Interviewer: The target is the dinitrogenase iron-molybdenum cofactor biosynthesis protein from Methanoplanus: MKVAVTSKGEDKDSVFEGRFGRTPYFLIFDTESDECKAVKNPYSEEASGVGPRAAQLLVDNSINKVITGNVGGNAASALQMAGIEVVLDRDGGSAGEVYNRNKA

The starting antibody Fv, numbered sequentially along each chain, is: VH: QVQLVQSGAEVKKPGSSVKVSCKASGGTFNVGILSWVRQAPGQGLEWMGWININTGKSNYAQKFQGRVIITADESSNTAYMELNSLKSEDTAVYYCAKRQPPDNGIILDSGGEETEIWGQGTMVTVSS VL: DIVLTQTPLSLPVSLGDQASISCRSSQSPVDDDFFSDYHWYLQKPGQSPKLLIYKTSNRASGVPDRFSGSGSGTDFTLKISRVEAEDLGVYFCSQYIFLKGTTFGAGTKLELK

The two are predicted to dock like this:
């Protein structure tokens, strides 16, 4: 199972990013190995369509669950259509800490 | 390198159903979106629907809603398209196609190219 | 429903010619809630379609640089700078609307005069 965490940086020690579509990075954790890979979000600074583009990026990377702070209505609907679970984390911290408390 | 191998040609009677298989070989199947596209003889391409292989969610073109069922079996690396209530106008070659997102969705390799892998096609003939 | 209109439907050429194929979408570019990606495919006789150009202007792996794509809004163009025999076949444009699906154009047959 692959879990994405929105992150300000490319390491699991990086600060959690609360925004979904504008996140600079998605950190992808494989729950079987606990390995972490970073995916840069090339759409984070686009004028429009950032939520849908970010959702497509997750579909393209076979994500089962995304952990973030906030998701806009259209992006939330798109993730649901694709079968991707959305988990909202209110506490933040490092991306690794956020992953570990929400990975179950 | 992933290849998509489809089941053999079929001849069907009107009102029956067909189930075409699409098996991935030479790689992992459970990544991304797989689509079914058909082509009637001498005609263009017509998208039927997709499945998110990783989550099992499907979405269908409105023309086929209620008649098509797209599924996947990860354990066998096989996707299926079932078309019900066949008519003569359903005579076509049916293709599966799999999006291959850039192999570099990872920041360390940020510049990859998209590719798409198509099965060889399955001829389905509907005749009385 | 979205319609992609390709012009021309048949394009007779001599080898070495330049070729240009147009694709027009019946709908305006999507707003903040949706996006579209536009692609070009070649189907050679007896073969499955093959991706040539993705997201308007990006060449797929192994596609020669004589193929180029361009466009904006609802108008898209595929160009071949010097037609070779291996380029003959039917060209399709497509529009992917984010998770809603794909529409194909009717095709343009590139054939020898």
């Amino acid at each position: 199972m692959k879990v994405a965490v929105t992150s300000k940086g490319e390491d699991k020690d990086s600060v959690f990013e609360g925004r979904f579509g504008r996140t600079p990075y998605f950190l992808i954790f494989d729950t079987e190995s606990d390995e972490c890979k970073a995916v840069k979000n090339p759409y984070s600074e686009e004028a429009s369509g950032v939520g849908p583009r970010a959702a497509q990026l997750l579909v393209d990377n076979s994500i089962n669950k995304v952990i973030t702070g906030n998701v806009g209505g259209n992006a939330a609907s798109a993730l649901q259509m694709a079968g991707i679970e959305v988990v909202l984390d209110r506490d933040g911290g490092s991306a690794g800490e956020v992953y570990n408390r929400n990975k179950a | 390198q992933v290849q998509l191998v489809q089941s053999g040609a079929e001849v069907k009677k009107p009102g029956s159903s067909v189930k075409v298989s699409c098996k991935a070989s030479g790689g992992t199947f459970n990544v991304g979106i797989l689509s079914w596209v058909r082509q009637a003889p001498g005609q263009g391409l017509e998208w039927m629907g997709w499945i998110n292989i990783n989550t099992g969610k499907s979405n269908y073109a409105q023309k086929f809603q209620g008649r098509v069922i797209i599924t996947a079996d990860e354990s066998s690396n096989t996707a299926y398209m079932e078309l019900n209530s066949l008519k003569s106008e359903d005579t076509a070659v049916y293709y599966c196609a799999k999006r291959q997102p850039p192999d570099n969705g990872i920041i360390l390799d940020s510049g990859g190219e998209e590719t798409e892998i198509w099965g060889q096609g399955t001829m389905v003939t509907v005749s009385s | 429903d979205i319609v992609l209109t390709q012009t021309p439907l048949s394009l007779p050429v001599s080898l070495g010619d330049q070729a240009s194929i147009s694709c027009r979408s019946s709908q305006s570019p999507v707003d903040d809630d949706f996006f579209s990606d536009y692609h070009w495919y070649l189907q050679k006789p007896g073969q499955s379609p093959k991706l040539l150009i993705y997201k308007t202007s990006n060449r797929a792996s192994g596609v020669p640089d004589r193929f180029s794509g361009s466009g904006s809004g609802t108008d898209f163009t595929l160009k071949i700078s010097r037609v070779e025999a291996e380029d003959l076949g039917v060209y399709f444009c497509s529009q992917y609307i984010f998770l809603k699906g794909t529409t194909f154009g009717a095709g343009t047959k590139l054939e020898l005069k």

Designer: All structures and effects on binding here are model predictions, with nothing measured in an assay.

Interviewer: With H: and L: marking the heavy and light chains, and target residues unprefixed, what does K to R at position H:57 do?

Designer: It is predicted to be tolerated, with little change. Arginine keeps lysine's contacts with A82 and G83 and adds a hydrogen bond to the Q80 backbone, for no apparent benefit. The starting design remains the reference, the best so far, on which each round builds.

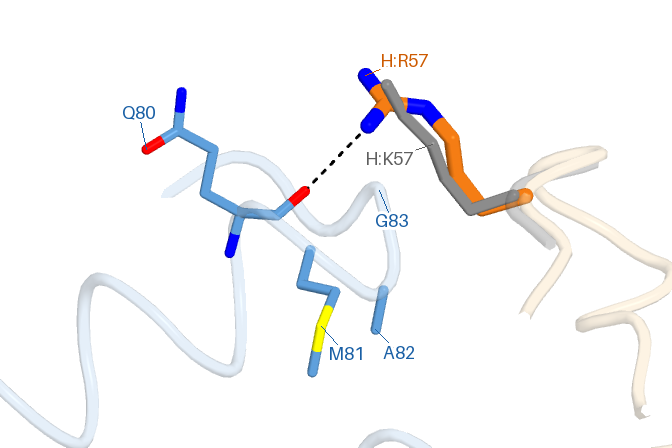
K to R at position H:57 beside Q80, M81, A82 and G83, with the old side chain gray, the new orange and the target's residues blue. Throughout, dashed lines are the polar contacts of just the one model drawn; a bond that most other predictions lack is treated as absent in the text.

Interviewer: And G to S at position H:105?

Designer: Predicted binding is about the same, so glycine stays. It grazes N61, while serine brushes K37 and A38; neither engages the target firmly.

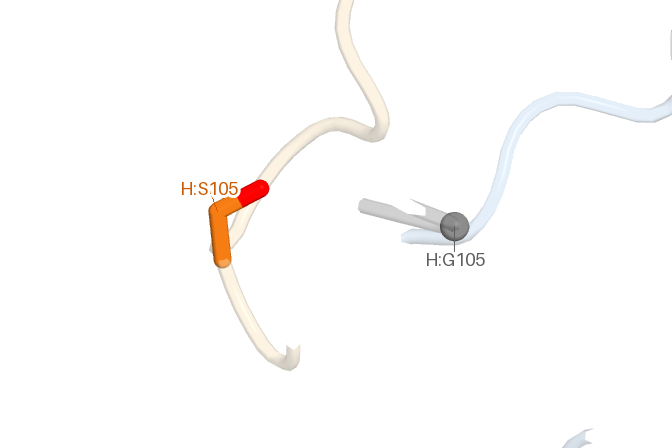
G to S at position H:105, with the old binder overlaid on the new pose and no target residue near enough to draw.

Interviewer: What about G to R at position H:32?

Designer: That is predicted to destabilize the complex greatly, and it is dropped. The backbone of this CDR-H1 glycine hydrogen-bonds to S62. Arginine cannot be placed reliably, so the cause is uncertain, but the loop may need glycine's small size or flexibility to approach the target.

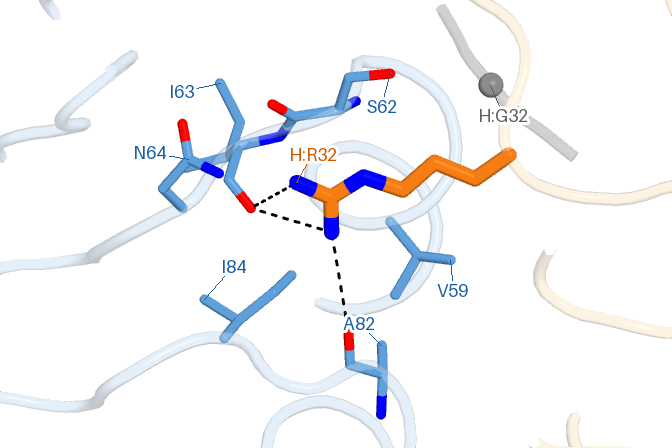
G to R at position H:32, with V59, S62, I63 and N64.

Interviewer: The next round combines K to V at position H:57, R to P at position H:99 and D to E at position L:32. What happens?

Designer: Together they are predicted to be neutral, leaving the reference unchanged. H:V57 keeps A82 but loses G83, proline removes the salt bridge to D60, and L:E32 only skims G49 where aspartate rests against S48. The salt bridge may be dispensable, although the mutations could offset one another.

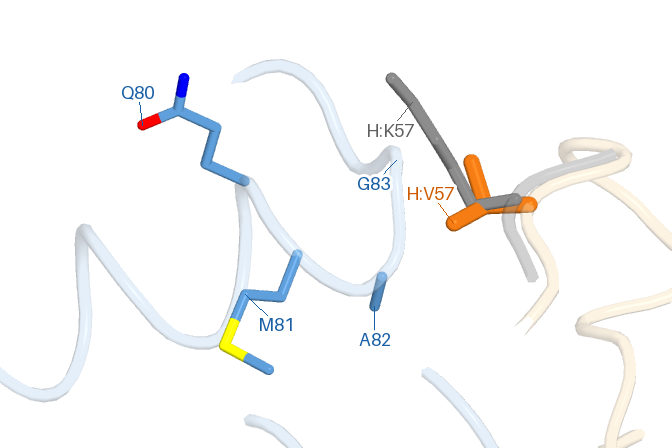
K to V at position H:57, with Q80, M81, A82 and G83.

Interviewer: How about V to N at position H:31, I to L at position H:33 and E to N at position H:113?

Designer: This design is predicted to bind better and becomes the reference. H:N31 lightly touches D60 and S62, as valine does, and now V59 too. H:L33 preserves the hydrophobic contact with V59, and H:113 has no lasting contact either way. Nearby, H:G32 gains a hydrogen bond from its backbone to that of V59. The loop may sit more snugly, but no single mutation can take the credit.

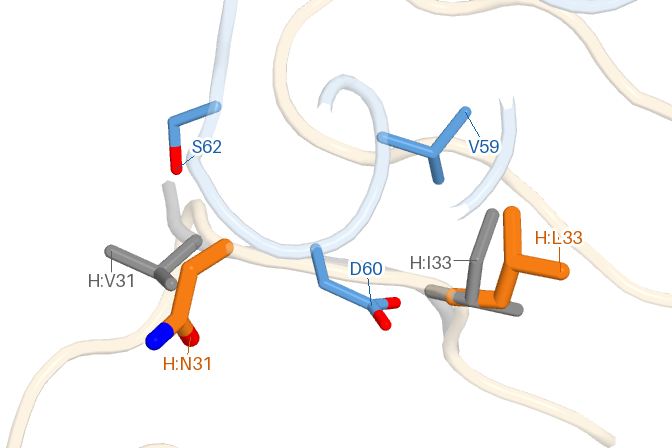
V to N at position H:31 and I to L at position H:33, with V59, D60 and S62.

Interviewer: What comes of N to Y at position H:54, F to Q at position L:98 and L to W at position L:99?

Designer: The set is predicted to be severely damaging and is discarded. H:Y54 lies against S62, I63 and N64 but lacks asparagine's hydrogen bond to the S62 backbone. L:Q98 stays on P52 and bonds to its backbone, giving up A55, Q56 and A78. L:W99 spreads beyond leucine's A78 and M81 onto A55, Q56, V59 and A82, and bonds to the A78 backbone.

Elsewhere, H:T55 loses its packing against A82, H:K57 leaves G83, and L:D33 loses its hydrogen bond to N74. The new rings may crowd their neighbors, or glutamine may be too polar for this patch; their effects cannot be separated.

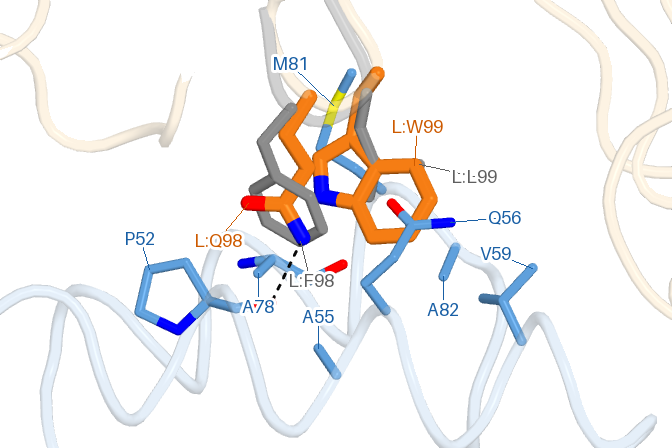
L to W at position L:99 and F to Q at position L:98, with P52, A55, Q56, V59, A78, M81 and A82.

Interviewer: And N to A at position H:31, N to D at position H:104 and L to I at position H:108?

Designer: They are predicted to be tolerated without gain, so none is kept. H:A31 settles against N61 and S62, more closely than asparagine, and its backbone bonds to S62. However, H:N30 loses its own bond to S62, perhaps an even trade. H:104 remains without a stable contact, and H:108 loses a faint one with P42.

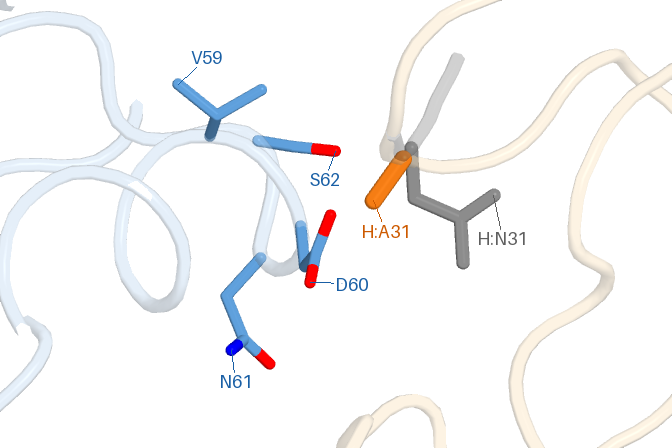
N to A at position H:31, with V59, D60, N61 and S62.

Interviewer: What does G to N at position H:105 give?

Designer: No real change is predicted, and the reference holds. Glancing contacts with K37, A38 and V39 give way to equally light ones with D60 and N61. As with serine, the position seems peripheral.

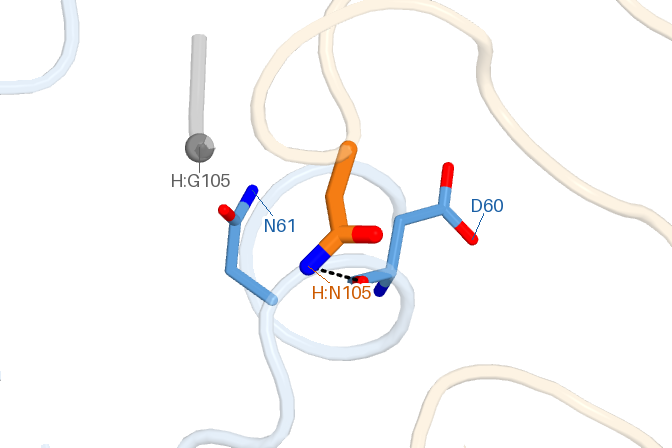
G to N at position H:105 near D60 and N61, with the old binder overlaid on the new pose.

Interviewer: And N to D at position H:30?

Designer: The complex is predicted to be about as stable, so asparagine stays. Its backbone hydrogen bond to S62 fades to a slight touch with aspartate, suggesting that this bond contributes little.

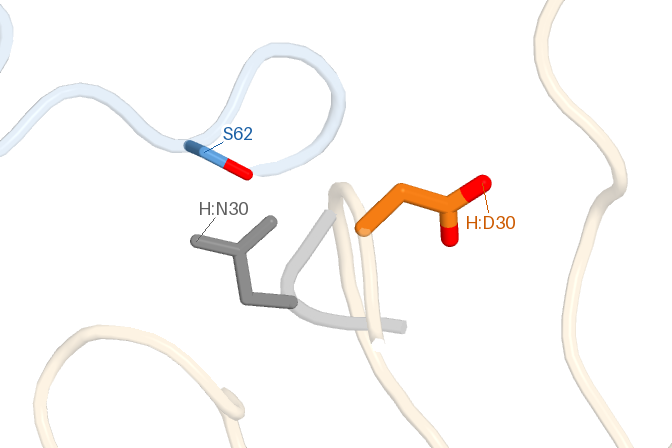
N to D at position H:30, with S62.

Interviewer: What about K to A at position H:57?

Designer: This mutation is predicted to stabilize the complex and joins the reference. Alanine still meets A82, though no longer G83, and H:T55 stops packing against A82. Those losses don't explain the gain. Possibly a methyl group suffices here, avoiding the cost of confining a long, charged lysine or arginine. Valine appears only alongside other mutations, so it cannot settle the question.

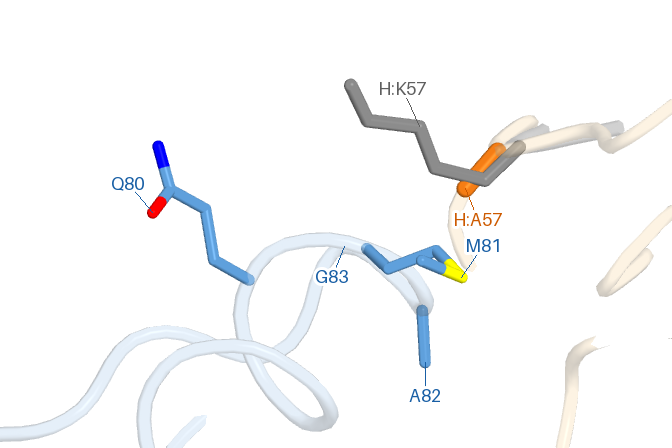
K to A at position H:57, with Q80, M81, A82 and G83.

Interviewer: How does F to V at position L:98 fare?

Designer: It is predicted to be advantageous and is carried forward. Phenylalanine spans P52, A55, Q56 and A78, whereas valine sits against P52 and R53. Its CDR-L3 neighbor L:L99 takes over A55 and Q56, and H:P101 gains contact with D60, while H:W50 loses M81 and L:F35 loses Q56. Removing the ring plausibly lets the adjacent leucine settle onto the target helix while keeping P52 covered.

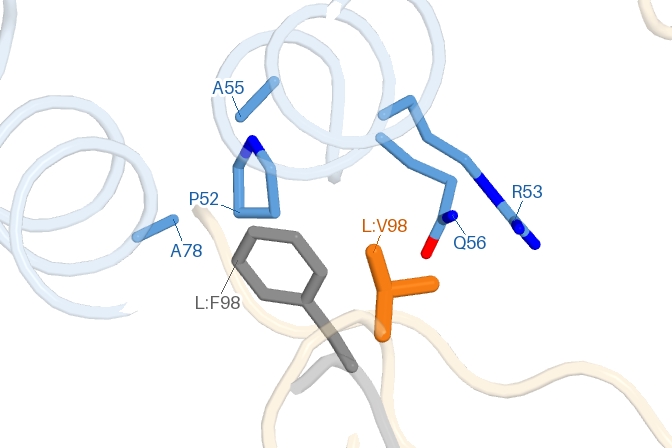
F to V at position L:98, with P52, R53, A55, Q56 and A78.

Interviewer: Then V to I at position L:98?

Designer: Isoleucine is predicted to bind about equally well, so valine remains. It retains P52 but not R53, while L:F35 picks up S48. The extra carbon seems to buy nothing.

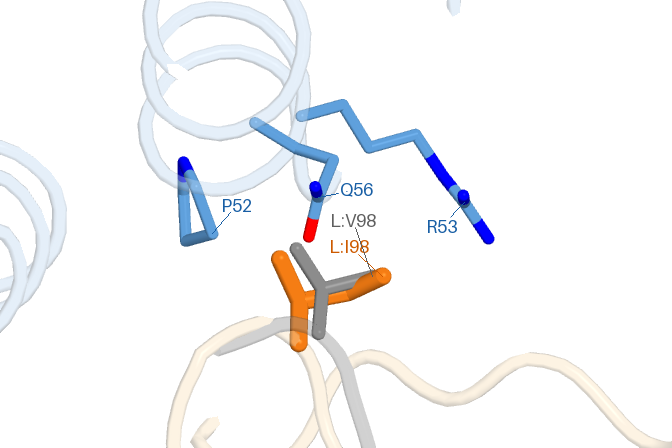
V to I at position L:98, with P52, R53 and Q56.

Interviewer: What of D to T at position L:33?

Designer: The predicted effect is negligible, and the mutation is not adopted. In this reference aspartate only grazes N74, and threonine has no consistent partner, so there is probably little to lose.

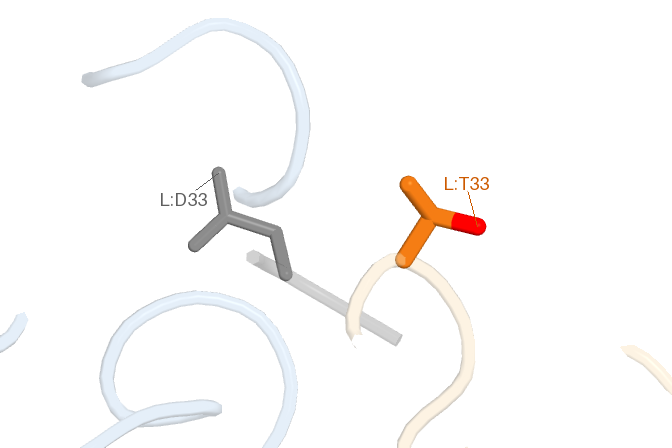
D to T at position L:33, with the old binder overlaid on the new pose and no target residue near enough to draw.

Interviewer: And V to L at position L:98?

Designer: It is predicted to be tolerated but no better, so the reference stands. Leucine meets P52 and R53 as valine does, and L:F35 again gains S48. The site appears to accept any of these branched aliphatic side chains.

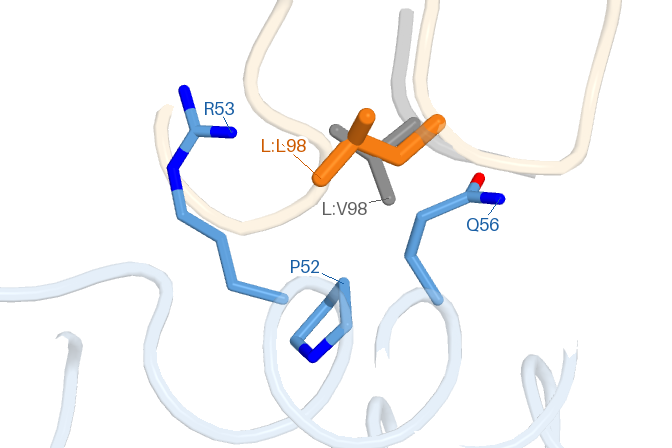
V to L at position L:98, with P52, R53 and Q56.

Interviewer: Which design is best overall?

Designer: The one carrying H:N31, H:L33, H:N113, H:A57 and L:V98. It is predicted to bind far better than the start, with a confidently modelled interface: VH: QVQLVQSGAEVKKPGSSVKVSCKASGGTFNNGLLSWVRQAPGQGLEWMGWININTGASNYAQKFQGRVIITADESSNTAYMELNSLKSEDTAVYYCAKRQPPDNGIILDSGGNETEIWGQGTMVTVSS VL: DIVLTQTPLSLPVSLGDQASISCRSSQSPVDDDFFSDYHWYLQKPGQSPKLLIYKTSNRASGVPDRFSGSGSGTDFTLKISRVEAEDLGVYFCSQYIVLKGTTFGAGTKLELK

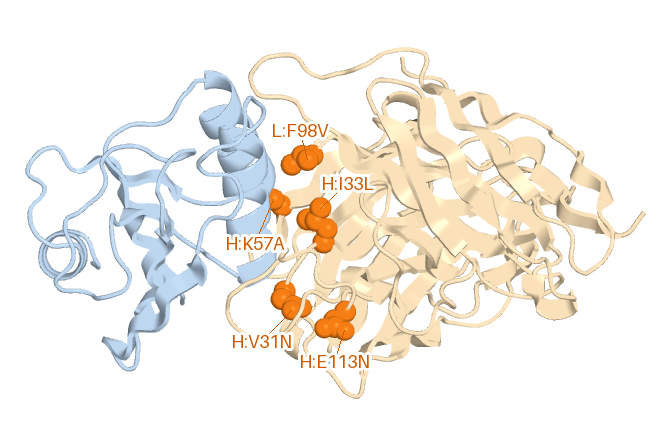
The final complex, with the target pale blue, the binder pale orange and side chains that differ from the start as orange spheres.

Interviewer: So what does this target want from a binder?

Designer: The predictions favor aliphatic side chains against its helices: valine, isoleucine or leucine at L:98 beside P52, L:L99 across A55, Q56, V59 and A78, and H:L33 on V59. They favor small residues at H:32, where glycine's backbone bonds to V59, and at H:57, where alanine meets A82.

Polar contacts complete the modelled interface, though no round isolates them. H:N52 and H:T55 bond to the A82 backbone, H:N54 to the S62 backbone and L:Y96 to Q56, while L:D37 forms a salt bridge with R53.

The predictions argue against arginine at H:32 and the combination of H:Y54, L:Q98 and L:W99. At this site they tend to favor a compact fit over added bulk or extra side-chain hydrogen bonds.